Student: The target is a DUF4440 domain-containing protein from Rhodobacterales: MIYEQYAEAWDTQNADLLGSLCHPNLEMIMHSSGTVVSKAEYIERLGPMMQKIKPENRRCLYENEDVLIMHFLIPFPNGTKDAVLYYIQKENGLMRRIETGSTPLNKG

The starting nanobody, numbered sequentially, is: EVQLVESGGGLVQPGGSLRLSCAASGRISDALLTAWFRQAPGQEREFVAGIMWSGGTLLYADSVRGRFTNSRDNSKNTLYLQMNSLRAEDTAVYYCAAVLEEEDDDGNVVDATMYWGQGTLVTVSS

Computed backbone of the complex, before any changes:
């Protein structure tokens, strides 16, 4: 089970801990663009973001040995916010494949 | 609240086919994820198949890829799981699930909830 360590990595801005949760062959699939992001690119992009962004209302919707499903809100520095769903397939207890989509939030 | 009710379970021979349905009480077209899980006796509940957003992304566990097809009919507010080439190891209670976002009084998304059905038993046996 990795949800609590994932949450800790973001809460403490710990990119090394986040990297330790990633399988060497991690792929992140961004369905809005069809882009596939490798482990190195994922860590390189999100490491700096962890210093600037604090995810809100993170919830583990389901986790077992094979899958982690979570939802959270991301407030971006430009003042916009997205609701994000992660479907994570695990291998050997590590994030192997992340399927993600986001919903821009209405300003109301 | 959303209620999910599975149907279509039963006894089927190895190599056979079965189609499960899941009727939803709330509109599932807004669901971020609709999915099928299963639980065999003495096992953890496992992910089987899913659809992210309005059908943009289909997800399958490796153990069922190529044999099972999941789909969603938003006009009937129903999820389907077509199971072909069934094996004894597919025997389980099958559950449908849906993830829906929750809004505060101002209409802002603040959370999400995973809703579960009660399950339907599939037995693959000669």
């Amino acid at each position: 089970m990795i949800y609590e360590q994932y949450a800790e990595a973001w809460d403490t801005q710990n990119a090394d801990l986040l990297g330790s949760l990633c399988h060497p062959n991690l792929e992140m699939i961004m369905h809005s663009s069809g882009t596939v992001v490798s482990k190195a690119e994922y860590i390189e992009r999100l490491g700096p973001m962890m210093q600037k962004i604090k995810p809100e209302n993170r919830r583990c919707l389901y986790e077992n040995e094979d899958v982690l499903i979570m939802h959270f809100l991301i407030p971006f520095p430009n003042g916009t916010k997205d609701a994000v769903l992660y479907y994570i397939q695990k291998e050997n207890g590590l994030m192997r494949r992340i399927e993600t989509g986001s919903t821009p939030l209405n300003k109301g | 609240e959303v209620q999910l009710v599975e149907s279509g379970g039963g006894l089927v021979q190895p190599g056979g086919s079965l189609r499960l349905s899941c009727a939803a009480s709330g509109r599932i077209s807004d669901a971020l994820l609709t999915a099928w899980f299963r639980q065999a006796p003495g096992q953890e509940r496992e992910f089987v198949a899913g659809i992210m957003w309005s059908g943009g992304t289909l997800l399958y566990a490796d153990s069922v890829r190529g044999r099972f097809t999941n789909s969603r009919d938003n006009s009937k507010n129903t999820l389907y799981l077509q199971m072909n080439s069934l094996r004894a190891e597919d025997t389980a209670v099958y559950y449908c699930a849906a993830v829906l976002e929750e809004e505060d009084d101002d209409g802002n998304v603040v959370d999400a909830t995973m809703y579960w059905g009660q399950g339907t038993l599939v037995t693959v046996s000669s």

All structures and binding changes here are computed predictions, not lab measurements.

What does M52→P do in the binder's CDR2?

Tutor: M52 packs against target E99 and T100. The mutant comes out behind in the prediction. Proline only grazes target H31, and binder T57 loses its hydrogen bond to that histidine. The short, rigid ring probably cannot match methionine's reach.

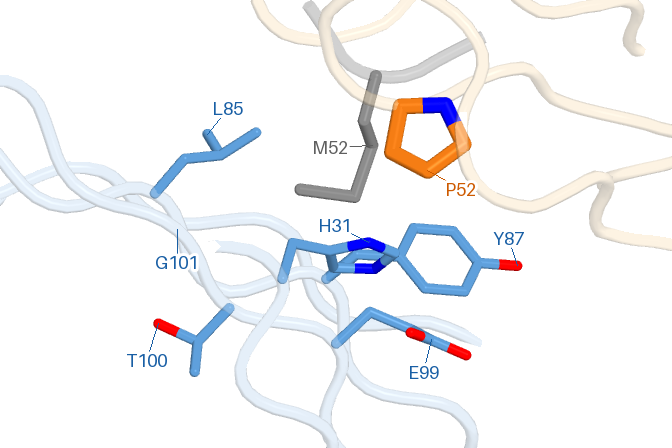
M52→P near target H31, E99 and T100, with the old side chain gray, the new one orange and target residues blue. These views use one predicted model apiece and draw its polar contacts as dashes; the text goes by what most predictions agree on, which may be fewer bonds.

Student: And L33→M in CDR1?

Tutor: L33 rests on target I69. The modelled interaction is essentially unchanged, so we keep leucine. Methionine holds that contact and also reaches target Y87, suggesting that either greasy side chain serves.

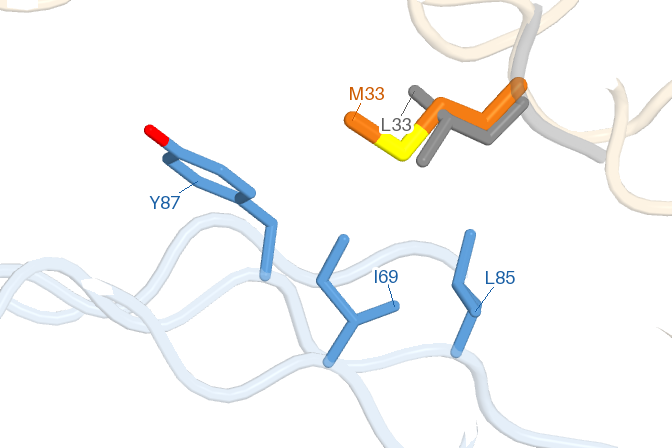
L33→M beside target I69, L85 and Y87.

Student: What about I28→L + D30→E + V110→I + D111→E?

Tutor: I28 and D30 have no steady target contact. In CDR3, V110 makes a backbone hydrogen bond to target N57, and D111 a salt bridge to target R59. This mutant outperforms in silico and becomes the working design. Both bonds survive, E111 also packs against R59, and binder M52 picks up target H31. Glutamate's extra carbon may fit the arginine better, though four mutations share the result.

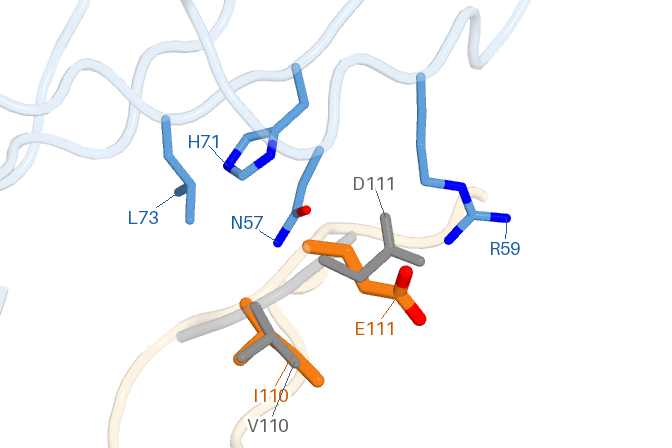
D111→E and V110→I near target R59 and N57.

Student: What if L28→I restores the original residue?

Tutor: L28 has no lasting hold on the target. The prediction hardly moves, and leucine stays. Isoleucine makes no steady contact either, so this position probably contributed little to the earlier gain.

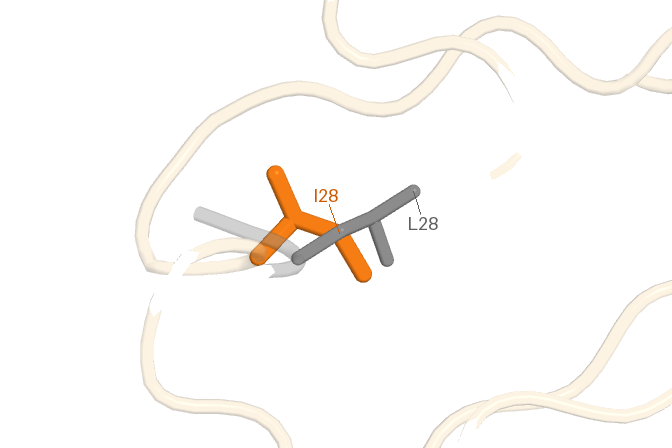
L28→I, with no target residue close enough to draw.

Student: How does L32→F + E101→Y + V109→T + I110→M fare?

Tutor: Binder L32 packs on target L85 and V109 on target L105, while E101 and I110 hydrogen-bond to target H71 and N57. The modelled interaction gets weaker. F32 moves to target A83 and T103, Y101 packs on H71, L73 and L105 without the hydrogen bond, and T109 and M110 merely brush N57. The new aromatic packing may not repay the lost bonds.

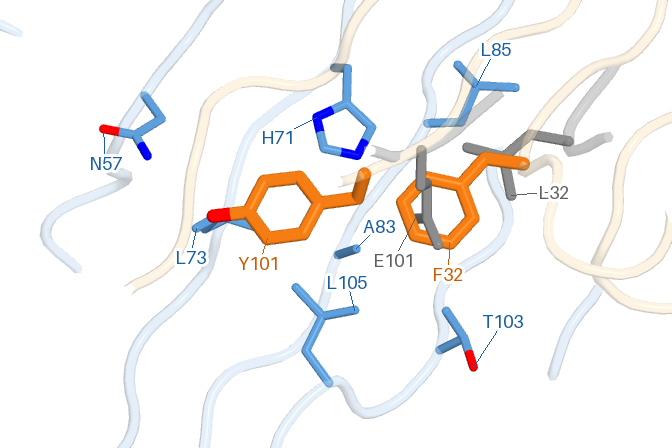
L32→F and E101→Y among target H71, L73, A83, L85 and L105.

Student: And M52→F + E101→Q + N108→E + A112→D?

Tutor: M52 touches target H31, E99 and T100, and N108 touches target K107. E101 bonds to target H71, and A112 packs on it while making a backbone bond to target R59. The mutant is predicted to bind much more weakly, in a shifted pose. F52 turns toward target L85, T100 and G101, E108 loses contact, and D112 replaces residue 101 as H71's bonding partner. Added bulk and charge may displace the binder, but no single cause is isolated.

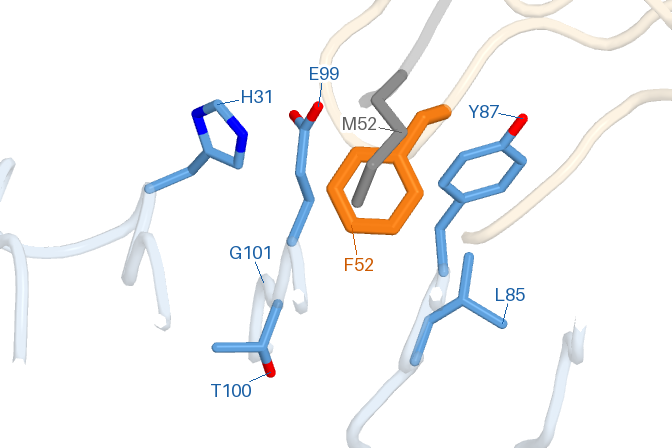
M52→F near target H31, L85, T100 and G101.

Student: What about L32→W alone?

Tutor: L32 sits against target L85. The swap is expected to hurt badly. Tryptophan spreads over target H71, A83, V84, L85, S102 and T103, but binder E101 loses its bond to H71. The large ring probably crowds that pairing, so touching more residues need not help.

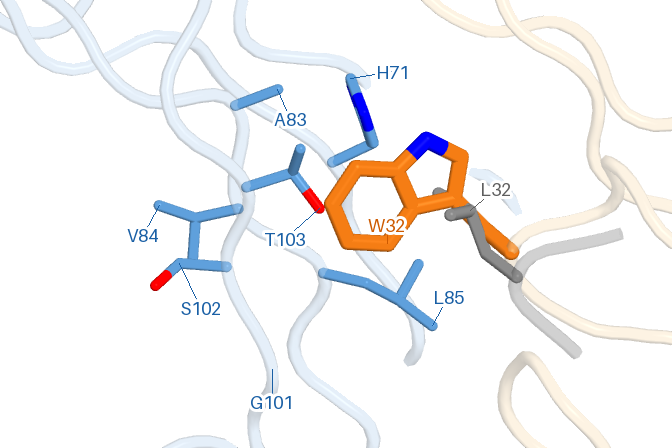
L32→W among target H71, A83, V84, L85, S102 and T103.

Student: Where does T57→A + V99→H + D106→T + I110→L land?

Tutor: Binder T57 bonds to target H31, V99 packs on target L61, D106 skims target K107, and I110 bonds to target N57. It lands far behind in the prediction, and the pose moves. Alanine lacks the hydroxyl for the H31 bond, and T106 and L110 make no steady contact. H99 reaches target H71, which binder A112 leaves. Lost bonds and a larger, polar ring beside L61 could both contribute.

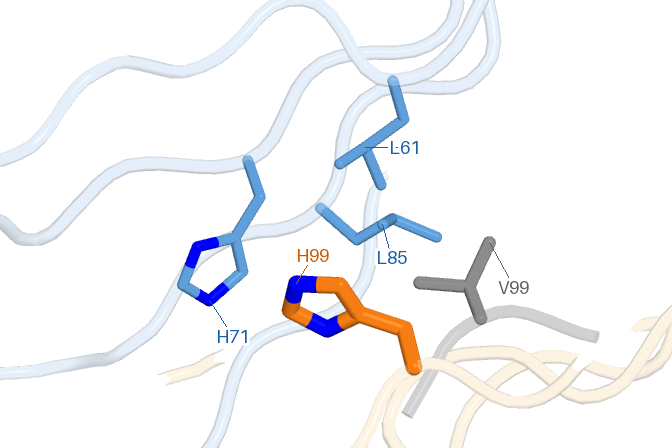
V99→H near target L61 and H71.

Student: How about T57→G + E111→S + T113→P + M114→L?

Tutor: T57 bonds to target H31, E111 and T113 both engage target R59, and M114 packs on target L61. The mutant underperforms in silico. G57, S111 and L114 scarcely reach those partners, and P113 loses contact. Stripping both the salt bridge and a hydrogen bond from R59 is a plausible part of the cost.

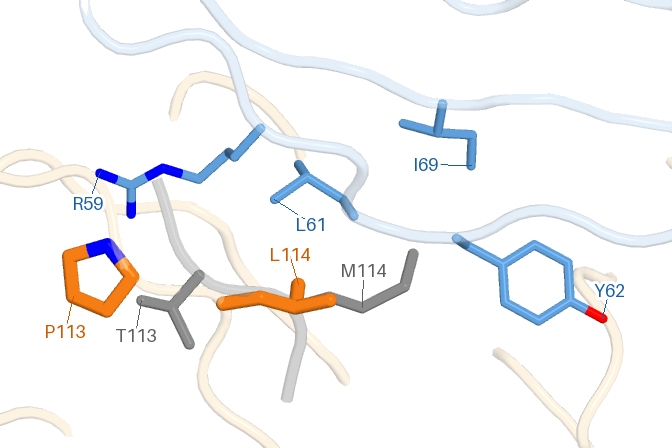
M114→L and T113→P near target R59, L61 and Y62.

Student: And reverting with I110→V?

Tutor: I110 bonds to target N57 through its backbone. Predicted binding is about level, so isoleucine remains. Valine makes the same bond. With both reversions neutral, D111→E looks the likeliest source of the earlier gain, though it is never separated from D30→E.

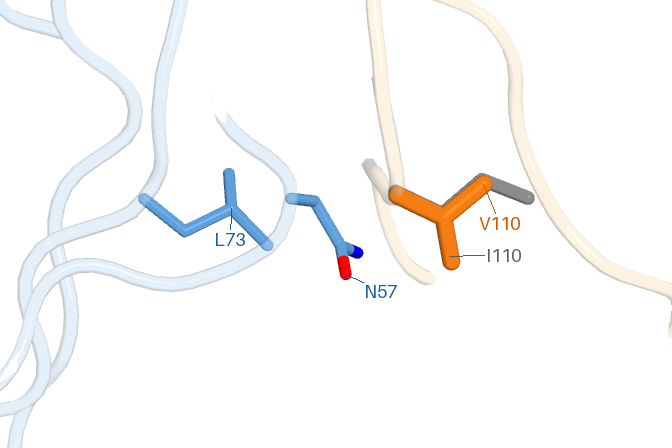
I110→V near target N57 and L73.

Student: What happens with W53→Q in CDR2?

Tutor: W53 leans on target G101. The mutant is predicted to bind more tightly and becomes the working design. Glutamine has no steady contact itself, but neighboring binder S54 now packs on target H31 and hydrogen-bonds to it through backbone and side chain. Removing the bulky ring probably lets the loop settle against that histidine.

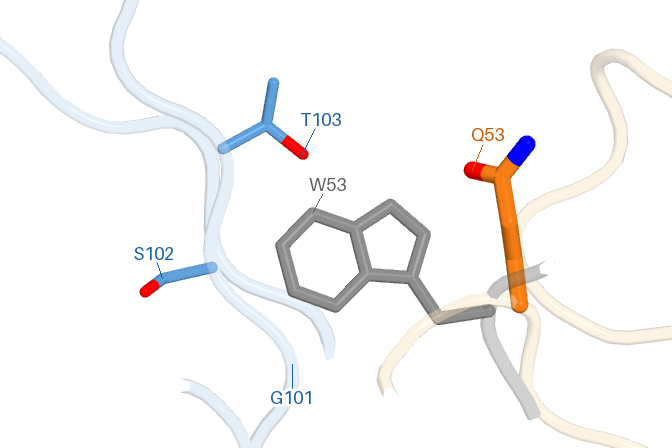
W53→Q near target G101, S102 and T103.

Student: Then L33→I + S54→A + N108→S + A112→T?

Tutor: L33 packs on target I69, S54 bonds to target H31, N108 grazes target N106, and A112 contacts target R59 and H71. The modelled interaction gets much weaker. I33 moves to target L85, A54 leaves H31 for target G101, and S108 loses contact. T112 bonds to H71 while binder E101 lets go, as happened with aspartate at 112. Disturbing both histidine contacts may explain the drop.

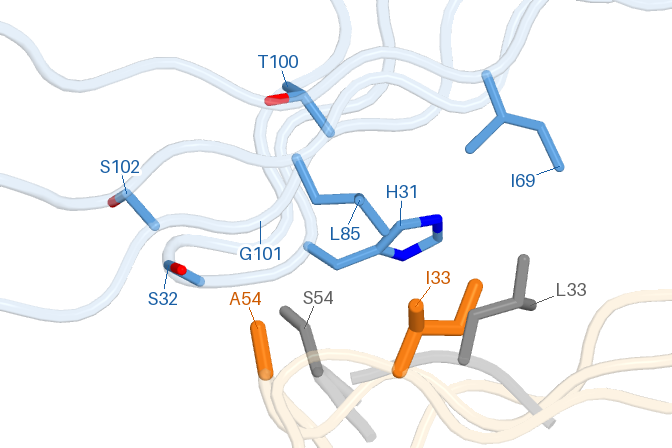
S54→A and L33→I near target H31, I69, L85 and G101.

Student: What does M52→G + S54→R + L59→I + V109→A do?

Tutor: M52 and S54 hold target H31, M52 and L59 touch target E99, L59 also meets target Y87, and V109 rests on target L105. The combination is expected to hurt greatly. I59 keeps its partners, but G52 and A109 lose theirs, R54 hardly reaches H31, and binder E111's salt bridge disappears. Several supports go at once, so the blame is hard to divide.

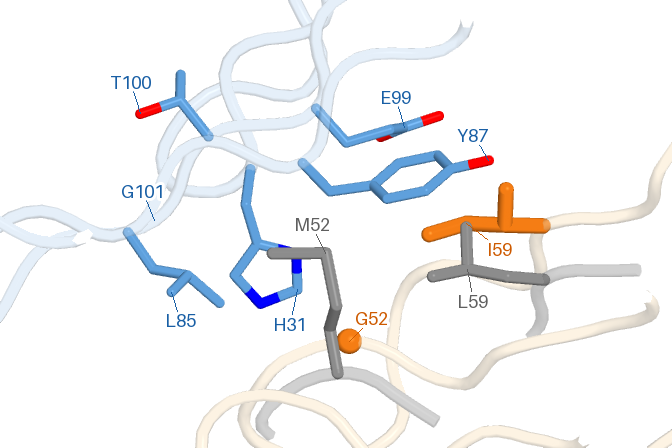
M52→G and L59→I near target H31, Y87 and E99.

Student: And L59→I by itself?

Tutor: L59 spans target Y87 and E99. This mutant underperforms the working design in silico. Here isoleucine keeps only Y87, and binder S54 loses its bonds to target H31. Branching closer to the backbone may nudge CDR2 out of place.

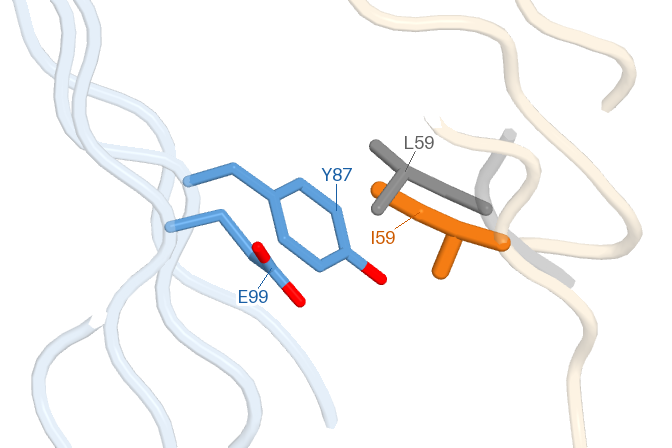
L59→I beside target Y87 and E99.

Student: What about L32→V + L59→S + V99→Q + T113→M?

Tutor: L32 packs on target L85, L59 on target Y87 and E99, and V99 on target L61, while T113 skims target R59 and L61. The mutant comes out far behind in the prediction. No reliable pose emerges, so new contacts cannot be read. Shrinking three hydrophobic contacts or making them polar plausibly removes too much support.

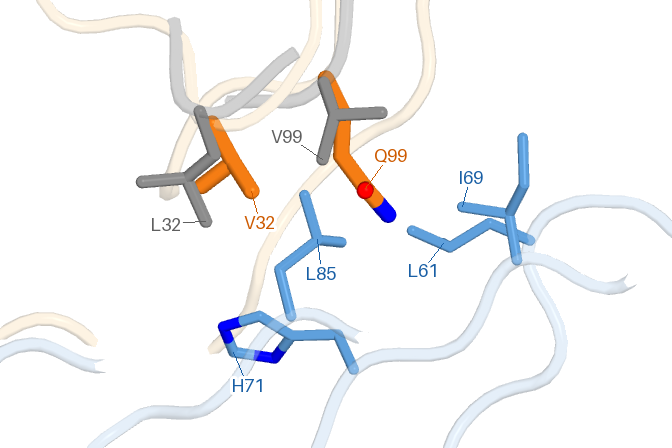
V99→Q and L32→V, laid onto the working design's pose, near target L61 and L85.

Student: And S54→Y + G55→H + I110→S + M114→Y?

Tutor: S54 bonds to target H31 and G55 grazes it, I110 bonds to target N57, and M114 packs on target L61 and Y62. Predicted binding gets weaker. Y54 leaves H31 for target L85, G101 and S102. H55 packs on H31 and bonds to target T100's backbone, S110 keeps its bond, and Y114 bonds to L61's backbone but leaves Y62. These additions may not make up for serine's bonds to H31.

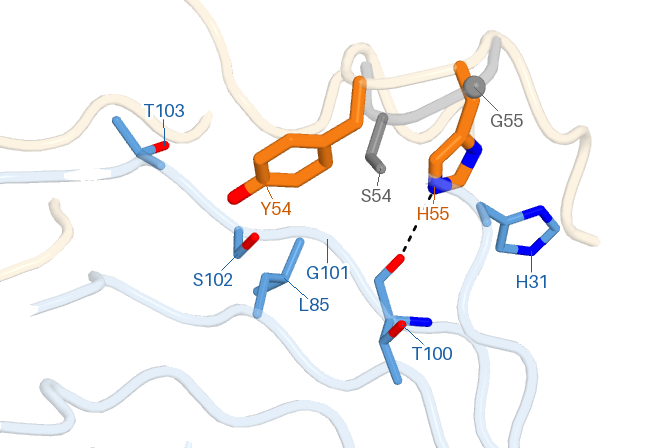
S54→Y and G55→H near target H31, L85, T100, G101 and S102.

Student: Which design is best overall?

Tutor: The one carrying I28→L + D30→E + W53→Q + V110→I + D111→E, which far outperforms the start in silico and has a confidently modelled interface: EVQLVESGGGLVQPGGSLRLSCAASGRLSEALLTAWFRQAPGQEREFVAGIMQSGGTLLYADSVRGRFTNSRDNSKNTLYLQMNSLRAEDTAVYYCAAVLEEEDDDGNVIEATMYWGQGTLVTVSS

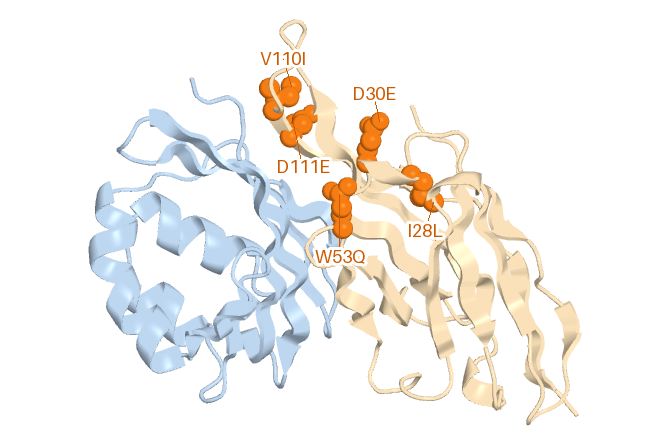
The final complex, with the target pale blue, the binder pale orange and side chains changed from the start as orange spheres.

Student: So what does this target want from a binder?

Tutor: The predictions favor moderately sized hydrophobic side chains on its strands: binder L32 on target L85, leucine or methionine at 33 on I69, L59 on Y87, and V99 and M114 on L61. The framework, never varied here, adds binder F37 and W116 on target Y62, F47 on V67 and Y87, and backbone bonds from R45 to Y62 and N64.

Around that packing, they favor polar partners: binder S54 and T57 for target H31, supported by M52 and by glutamine rather than tryptophan at 53; binder E101 for target H71, with a small A112 nearby; and an acid at 111 for target R59. Isoleucine or valine at 110 supplies the backbone bond to target N57.

They disfavor tryptophan at 32, proline at 52 and isoleucine at 59. Less certainly, since the evidence comes from combined mutations, they argue against replacing S54, enlarging A112 or trading established hydrogen bonds for extra bulk.